# Antibody Fv design against a helix-turn-helix protein

The target is a sigma factor-like helix-turn-helix DNA-binding protein from Mycoplasmatota.

Target sequence: MEIEKRTRFLELWDKYRHFLTVKQQEIFQMYLIEDMSYGEIGEILNTTRNNAYESVKSSMNKLEEIDKKMKG

Starting heavy chain (HC) and light chain (LC), each numbered sequentially: VH: EVQLVQSGAEVKKPGASVKVSCKASGYSSEFALIHWVRQAPGQGLEWIGYIMPVLGITTYARKFQGRVTMTADTSTSTVYMELSSLRSEDTAVYYCARRGHGRSRAFAYWGQGTLVTVSS VL: DVQVTQSPSSLSASVGDRVTITCRSSQSLLDDEGKNRLSWYLHKPGKAPQLLIYEASNLESGVPDRFSGSGSGTDFTLTISSLQPEDFATYYCQQNYTLQGTFGQGTKVEIK

Predicted structure:
Amino acid sequence: MEIEKRTRFLELWDKYRHFLTVKQQEIFQMYLIEDMSYGEIGEILNTTRNNAYESVKSSMNKLEEIDKKMKG
Amino acid sequence: EVQLVQSGAEVKKPGASVKVSCKASGYSSEFALIHWVRQAPGQGLEWIGYIMPVLGITTYARKFQGRVTMTADTSTSTVYMELSSLRSEDTAVYYCARRGHGRSRAFAYWGQGTLVTVSS
Amino acid sequence: DVQVTQSPSSLSASVGDRVTITCRSSQSLLDDEGKNRLSWYLHKPGKAPQLLIYEASNLESGVPDRFSGSGSGTDFTLTISSLQPEDFATYYCQQNYTLQGTFGQGTKVEIK
Repeated sequence: MEIEKRTRFLELWDKYRHFLTVKQQEIFQMYLIEDMSYGEIGEILNTTRNNAYESVKSSMNKLEEIDKKMKG
Repeated sequence: EVQLVQSGAEVKKPGASVKVSCKASGYSSEFALIHWVRQAPGQGLEWIGYIMPVLGITTYARKFQGRVTMTADTSTSTVYMELSSLRSEDTAVYYCARRGHGRSRAFAYWGQGTLVTVSS
Repeated sequence: DVQVTQSPSSLSASVGDRVTITCRSSQSLLDDEGKNRLSWYLHKPGKAPQLLIYEASNLESGVPDRFSGSGSGTDFTLTISSLQPEDFATYYCQQNYTLQGTFGQGTKVEIK
């Protein structure tokens, strides 16, 4: 993840992470904070790389959608 | 800054157990995945396992399965490694370690080490 | 399981020498992000291991630039361009392709 993009999602995470499910928060934390690959997340959570990818993508889209609505 | 501070040296008899602590501080320390590594005299570095403190998920090297247990107290950002049924070959310095930031995956932060001596 | 093997097990060298240590992995360490997941450490008795190189070739902050790493896939090299008195130590490679961060057996660099 690019430095600018990571900084943006850290801000969105701080503000809006409560709108994500508990599982989404787990996966996104591993990806964003611990900088784990999707394969590593799959290894830890006993799931597929693709499932981790889709969860991260869904979480990013959700956080951006919420931010857009909050700014009007 | 990230810091890992371990409990002090221990002397144990064969057959006993030892529990070493590793207190993490700094960025994201309550979430940090903590690895344990040891070095016996005249030997190389040996990975023991890891714990993810929040989820309580552990993975142990095959050599240590059945004798090692890792636990966490997230309220104090402290993890523990317990090794049971100690033998003389378990005499070693035990380190906790964590990954650096970014996508490096390398162990950038290490505890100071805990000498465990197993002697009859 | 991913295994890594170092060569040589030990070597004798003088200050100023160029030192080369190799690490071979049982499988490719090139991951799906295009990174070679291999790290190098320095270890002296009584001190914690010190990270030198990550992702095969990236120098860790604060590490002197006489240390360099190269290689890809299964074959990796640590080079010390001009050995200094403080560089007499044991060096380890480690695979970071999996969370079971496996270490090589080590290479002891001794003064000749």

Every structure and binding outcome here comes from computation rather than experiment.

## Trial 1

Replacing R with V at HC position 105 is predicted to weaken binding. The arginine, in CDR-H3, lies against target E40 and forms a salt bridge with it. Short, neutral valine cannot supply that charge, a likely cause, although the variant cannot be placed reliably. The starting design remains the current lead.

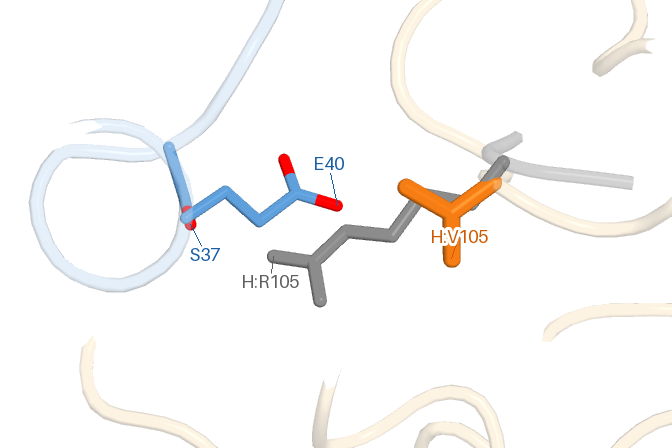
HC R to V at position 105 near target S37 and E40, with the old side chain gray, the new orange and the target blue. The close-ups each come from a single predicted structure, whose polar contacts are dashed; the discussion ignores those that don't recur across predictions.

## Trial 2

HC I to T at position 57 and R to K at position 103 leave predicted binding about the same. Threonine keeps isoleucine's contact with target I44, while lysine only grazes target D35, where arginine rested. Neither replacement is kept.

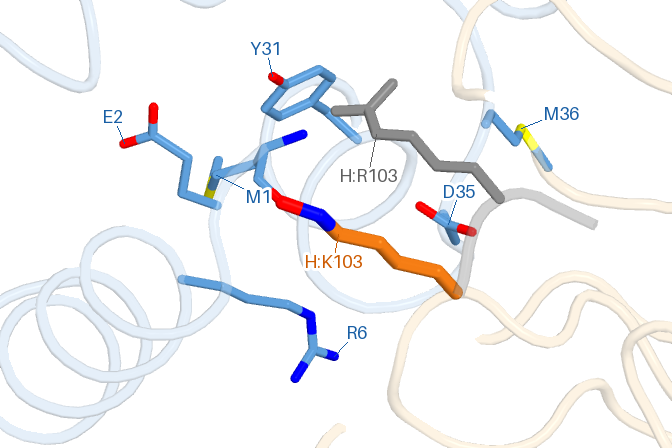
HC R to K at position 103, with target Y31, D35 and M36.

## Trial 3

HC G to Y at position 102 and LC E to Q at position 33 make little difference to predicted binding. The pose shifts: HC Y102 meets target R6, HC Y27 gains target W13, and LC Q33 brushes target D35. These added contacts bring no evident benefit, and the current lead stands.

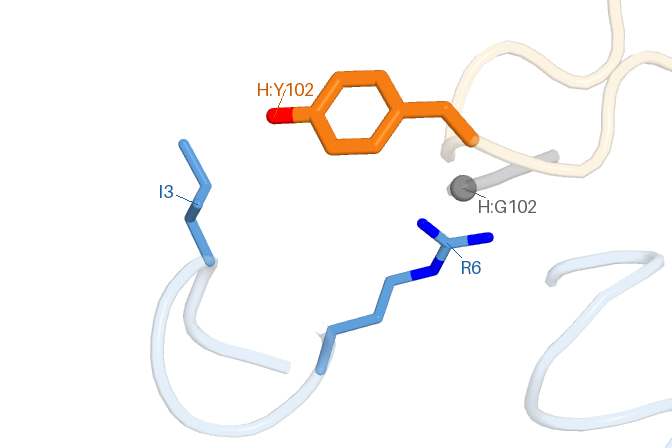
HC G to Y at position 102 near target I3 and R6, with the old binder overlaid on the new pose.

## Trial 4

With HC I to L at position 57, predicted binding is essentially unchanged. Isoleucine sits against target I44, whereas leucine only skims M30, I44 and L45. Gains elsewhere may compensate, as HC F31 reaches target I33 and HC R103 engages target M36. Isoleucine stays.

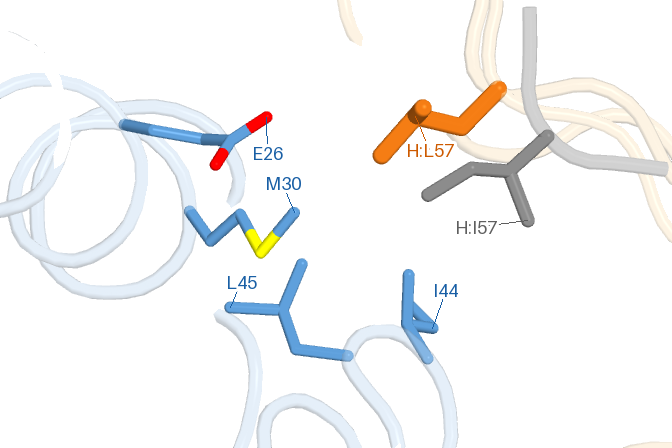
HC I to L at position 57, with target M30, I44 and L45.

## Trial 5

HC F to N at position 31 and V to A at position 54 are together predicted to strengthen binding. Phenylalanine's packing against target Q29 goes, and both new residues make only glancing contacts. However, HC M52 gains target E34 and HC R103 gains target S37, so smaller side chains may let the loops settle differently. The pair enters the current lead, with their separate contributions unknown.

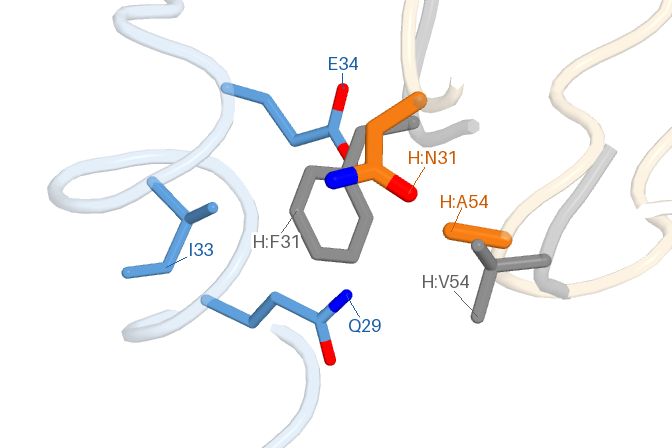
HC F to N at position 31 and V to A at position 54 near target Q29 and E34, with the old binder overlaid on the new pose.

## Trial 6

HC R to F at position 105 and LC E to D at position 33 are predicted to weaken binding greatly. In the current lead, HC R105 hydrogen-bonds to target S37 besides pairing with E40, and phenylalanine can do neither. LC E33 has only marginal contacts, so the arginine is the likelier loss, but no dependable pose confirms this. Both replacements are dropped.

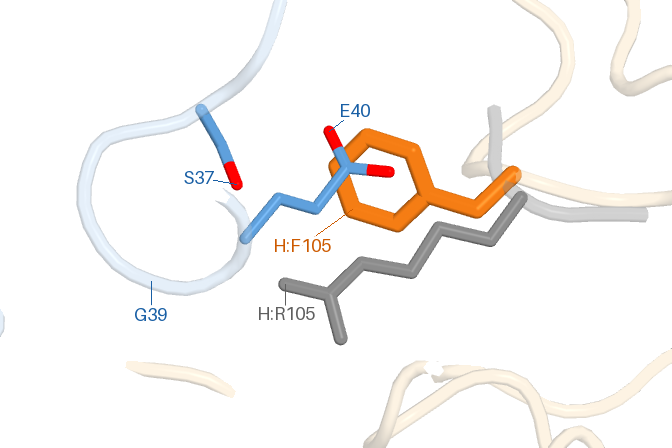
HC R to F at position 105, overlaid on the earlier pose near target S37 and E40.

## Trial 7

Combining HC A to H at position 32 with R to N at position 105 is predicted to weaken binding. Asparagine is polar but lacks arginine's reach and charge toward target E40. Histidine adds bulk where alanine just reaches target E34. With the pose uncertain, either could contribute, and neither is kept.

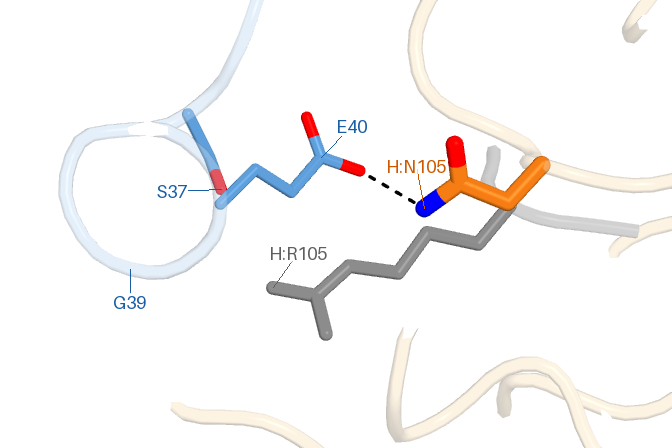
HC R to N at position 105, with target S37, G39 and E40.

## Trial 8

HC A to Y at position 32 and R to W at position 105 are predicted to weaken binding sharply. Again no reliable pose emerges, and the current lead stays. HC Y32 may crowd target E34, but the common thread across the position 105 variants is losing the positive charge facing target E40.

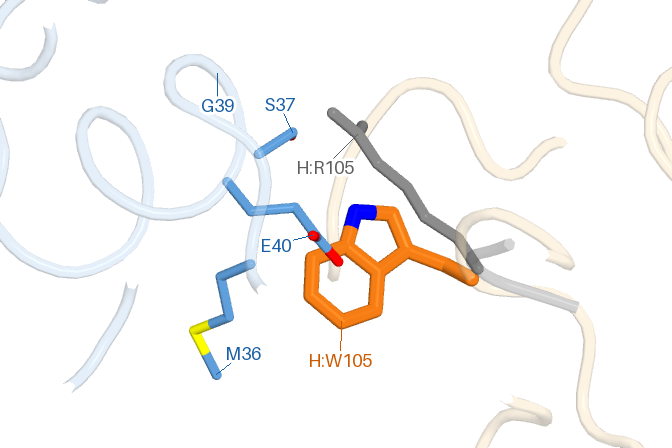
HC R to W at position 105, overlaid on the earlier pose near target M36, S37 and E40.

## Trial 9

HC R to K at position 99 and LC Y to V at position 97 are predicted to weaken binding. HC R99 hydrogen-bonds to the backbone of target E34 and D35, while LC Y97 lightly touches target E43. The variant's placement is unresolved, so the contacts cannot tell us which replacement is responsible. Both are set aside.

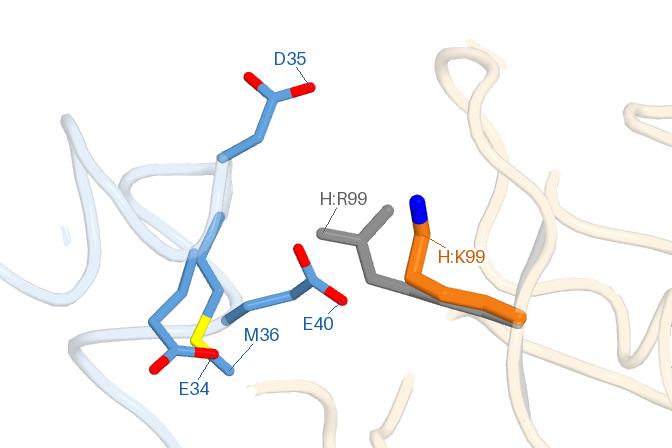
HC R to K at position 99, overlaid on the earlier pose near target E34, D35 and E40.

## Trial 10

On its own, HC N to Y at position 31 is predicted to strengthen binding. Asparagine hardly reaches target E34, whereas tyrosine lies against E26 and Q29, and HC S29 gains a hydrogen bond to target E34. A ring with a polar tip plausibly suits this polar helix surface, outweighing contacts lost by HC M52 and L55. This becomes the current lead.

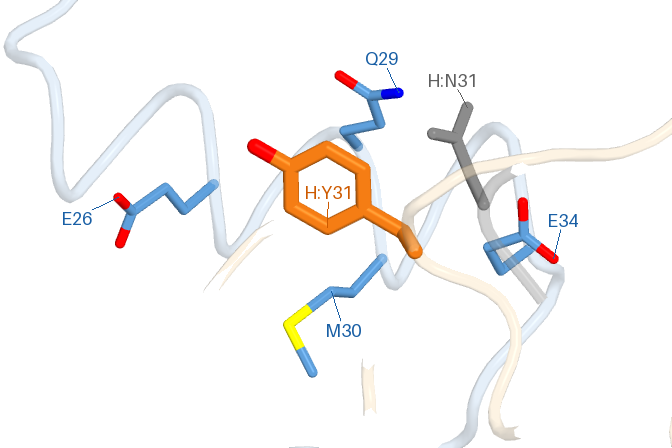
HC N to Y at position 31 near target E26, Q29 and E34, with the old binder overlaid on the new pose.

## Trial 11

HC R to K at position 99 and LC R to Q at position 37 are predicted to strengthen binding. Lysine keeps the hydrogen bond to the target E34 backbone but gives up the D35 bond and the E40 salt bridge. LC position 37 makes no lasting contact either way, so the contacts do not explain the gain. Both are carried forward, though trial 9 cautions against crediting lysine alone.

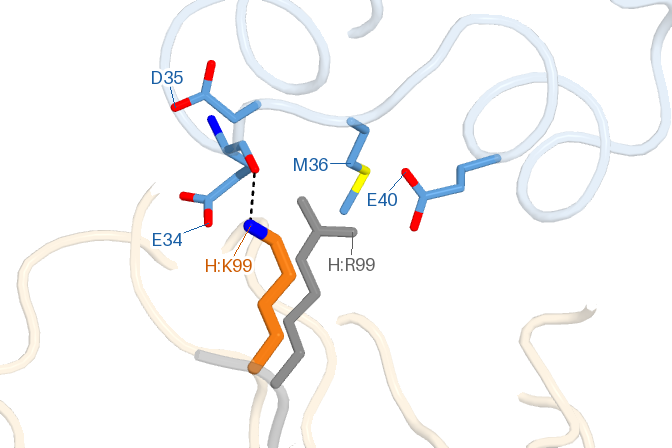
HC R to K at position 99, with target E34, D35 and E40.

## Trial 12

Together, HC K to R at position 99 and LC T to K at position 98 are predicted to weaken binding substantially. Arginine regains target E40 and lysine rests against target E43, but the pose moves. HC S29 loses its bond to target E34, and HC Y31 trades target Q29 and M30 for I33. Disturbing CDR-H1 may cost more than the salt bridge returns. The current lead is retained.

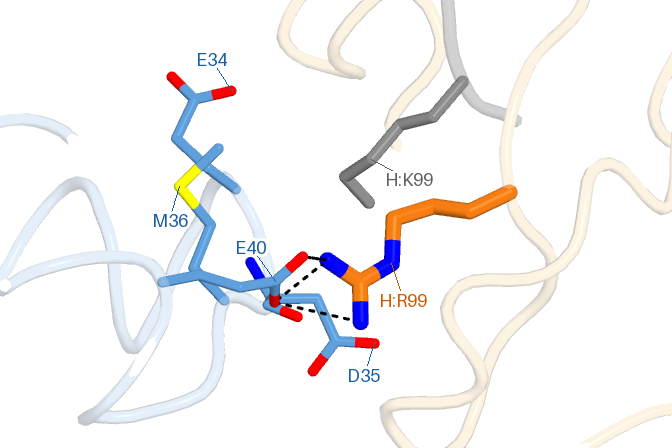
HC K to R at position 99, with target E34, D35 and E40.

## Trial 13

HC S to G at position 29 and Y to S at position 31 are predicted to weaken binding greatly. Glycine has no hydroxyl to offer target E34, and where tyrosine covers target E26, Q29, M30 and E34, serine keeps only Q29. HC M52 and R103 also lose contacts, suggesting that this loop helps seat its neighbours. Neither replacement survives.

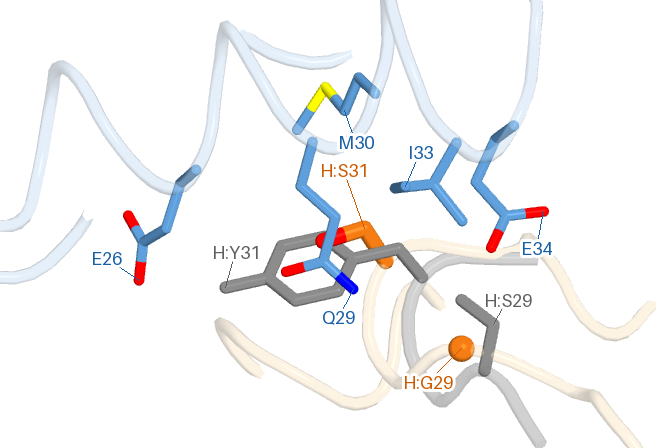
HC S to G at position 29 and Y to S at position 31, with target E26, Q29, M30 and E34.

## Trial 14

Pairing HC E to P at position 30 with LC Q to R at position 100 is predicted to strengthen binding. The contacts offer no clear reason: HC position 30 has no steady partner, LC position 100 still only grazes target E43, and HC Y31 loses target M30. Proline might stiffen CDR-H1, or a more positive binder might suit this acidic surface. Both join the current lead.

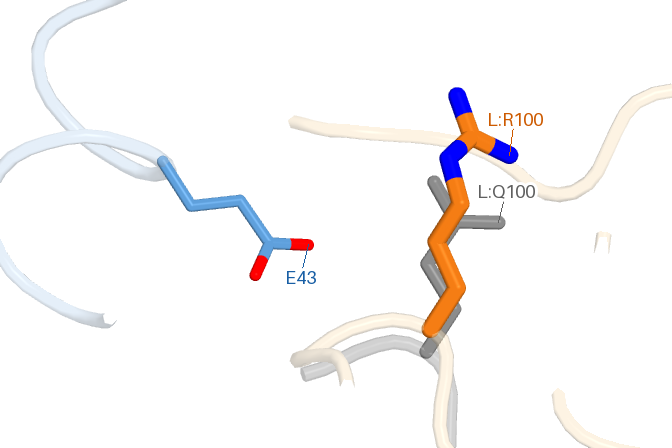
LC Q to R at position 100, with target E43.

## Trial 15

HC S to T at position 28 leaves predicted binding about level. Neither residue engages the target consistently, and a lost salt bridge between HC R103 and target D35 carries no apparent cost. Serine stays.

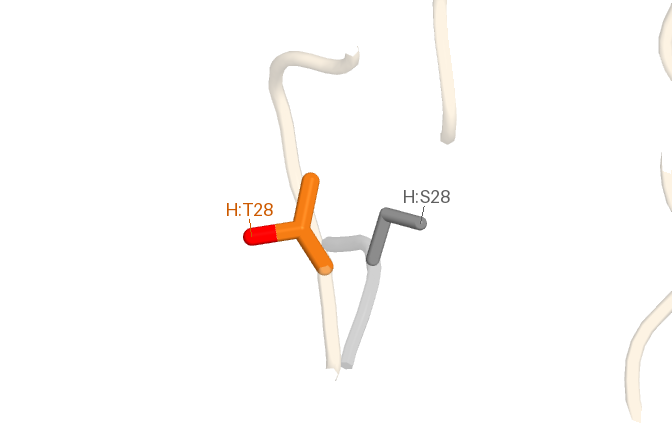
HC S to T at position 28, with no target residue close enough to draw.

## Trial 16

HC M to G at position 52 and LC R to Q at position 100 are predicted to weaken binding severely. Methionine covers the hydrophobic target residues M30 and I44, which glycine cannot reach, and HC Y31 also loses target E34. Lost packing is a likely cause, although removing the LC charge near target E43 may contribute. The current lead holds.

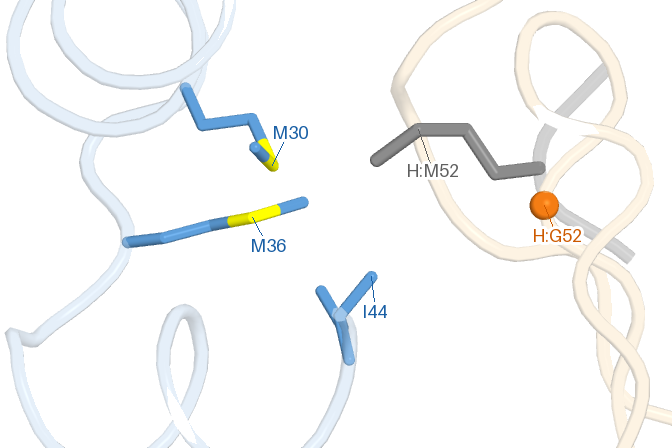
HC M to G at position 52, with target M30, M36 and I44.

## What the target wants

The best design comes from trial 14 and is predicted to bind far more strongly than the start. It carries HC P30, Y31, A54 and K99, with LC Q37 and R100.

Final sequence: VH: EVQLVQSGAEVKKPGASVKVSCKASGYSSPYALIHWVRQAPGQGLEWIGYIMPALGITTYARKFQGRVTMTADTSTSTVYMELSSLRSEDTAVYYCARKGHGRSRAFAYWGQGTLVTVSS VL: DVQVTQSPSSLSASVGDRVTITCRSSQSLLDDEGKNQLSWYLHKPGKAPQLLIYEASNLESGVPDRFSGSGSGTDFTLTISSLQPEDFATYYCQQNYTLRGTFGQGTKVEIK

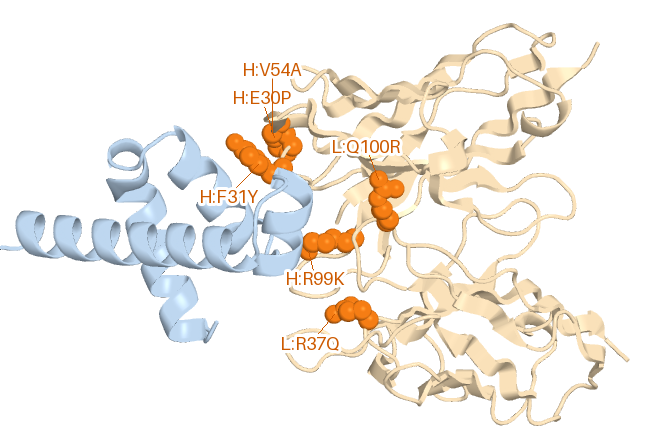
The final complex, with the target pale blue, the binder pale orange and side chains that differ from the start as orange spheres.

The predictions favor arginine at HC 105, reaching target S37 and E40, and tyrosine at HC 31 against target Q29 and E34, with HC S29 supplying a hydrogen bond. Hydrophobic HC L33, M52 and I57 and LC L99 surround target I44, with the methionine also covering M30. In the model, basic HC K99 and R103 engage target E34 to M36, HC L55 rests on target E26, and acidic LC D32 pairs with target R49.

The predictions argue against neutral residues at HC 105 and, from paired replacements only, against stripping back the side chains at HC 29, 31 and 52. They also suggest avoiding extra contacts that come at the price of displacing CDR-H1.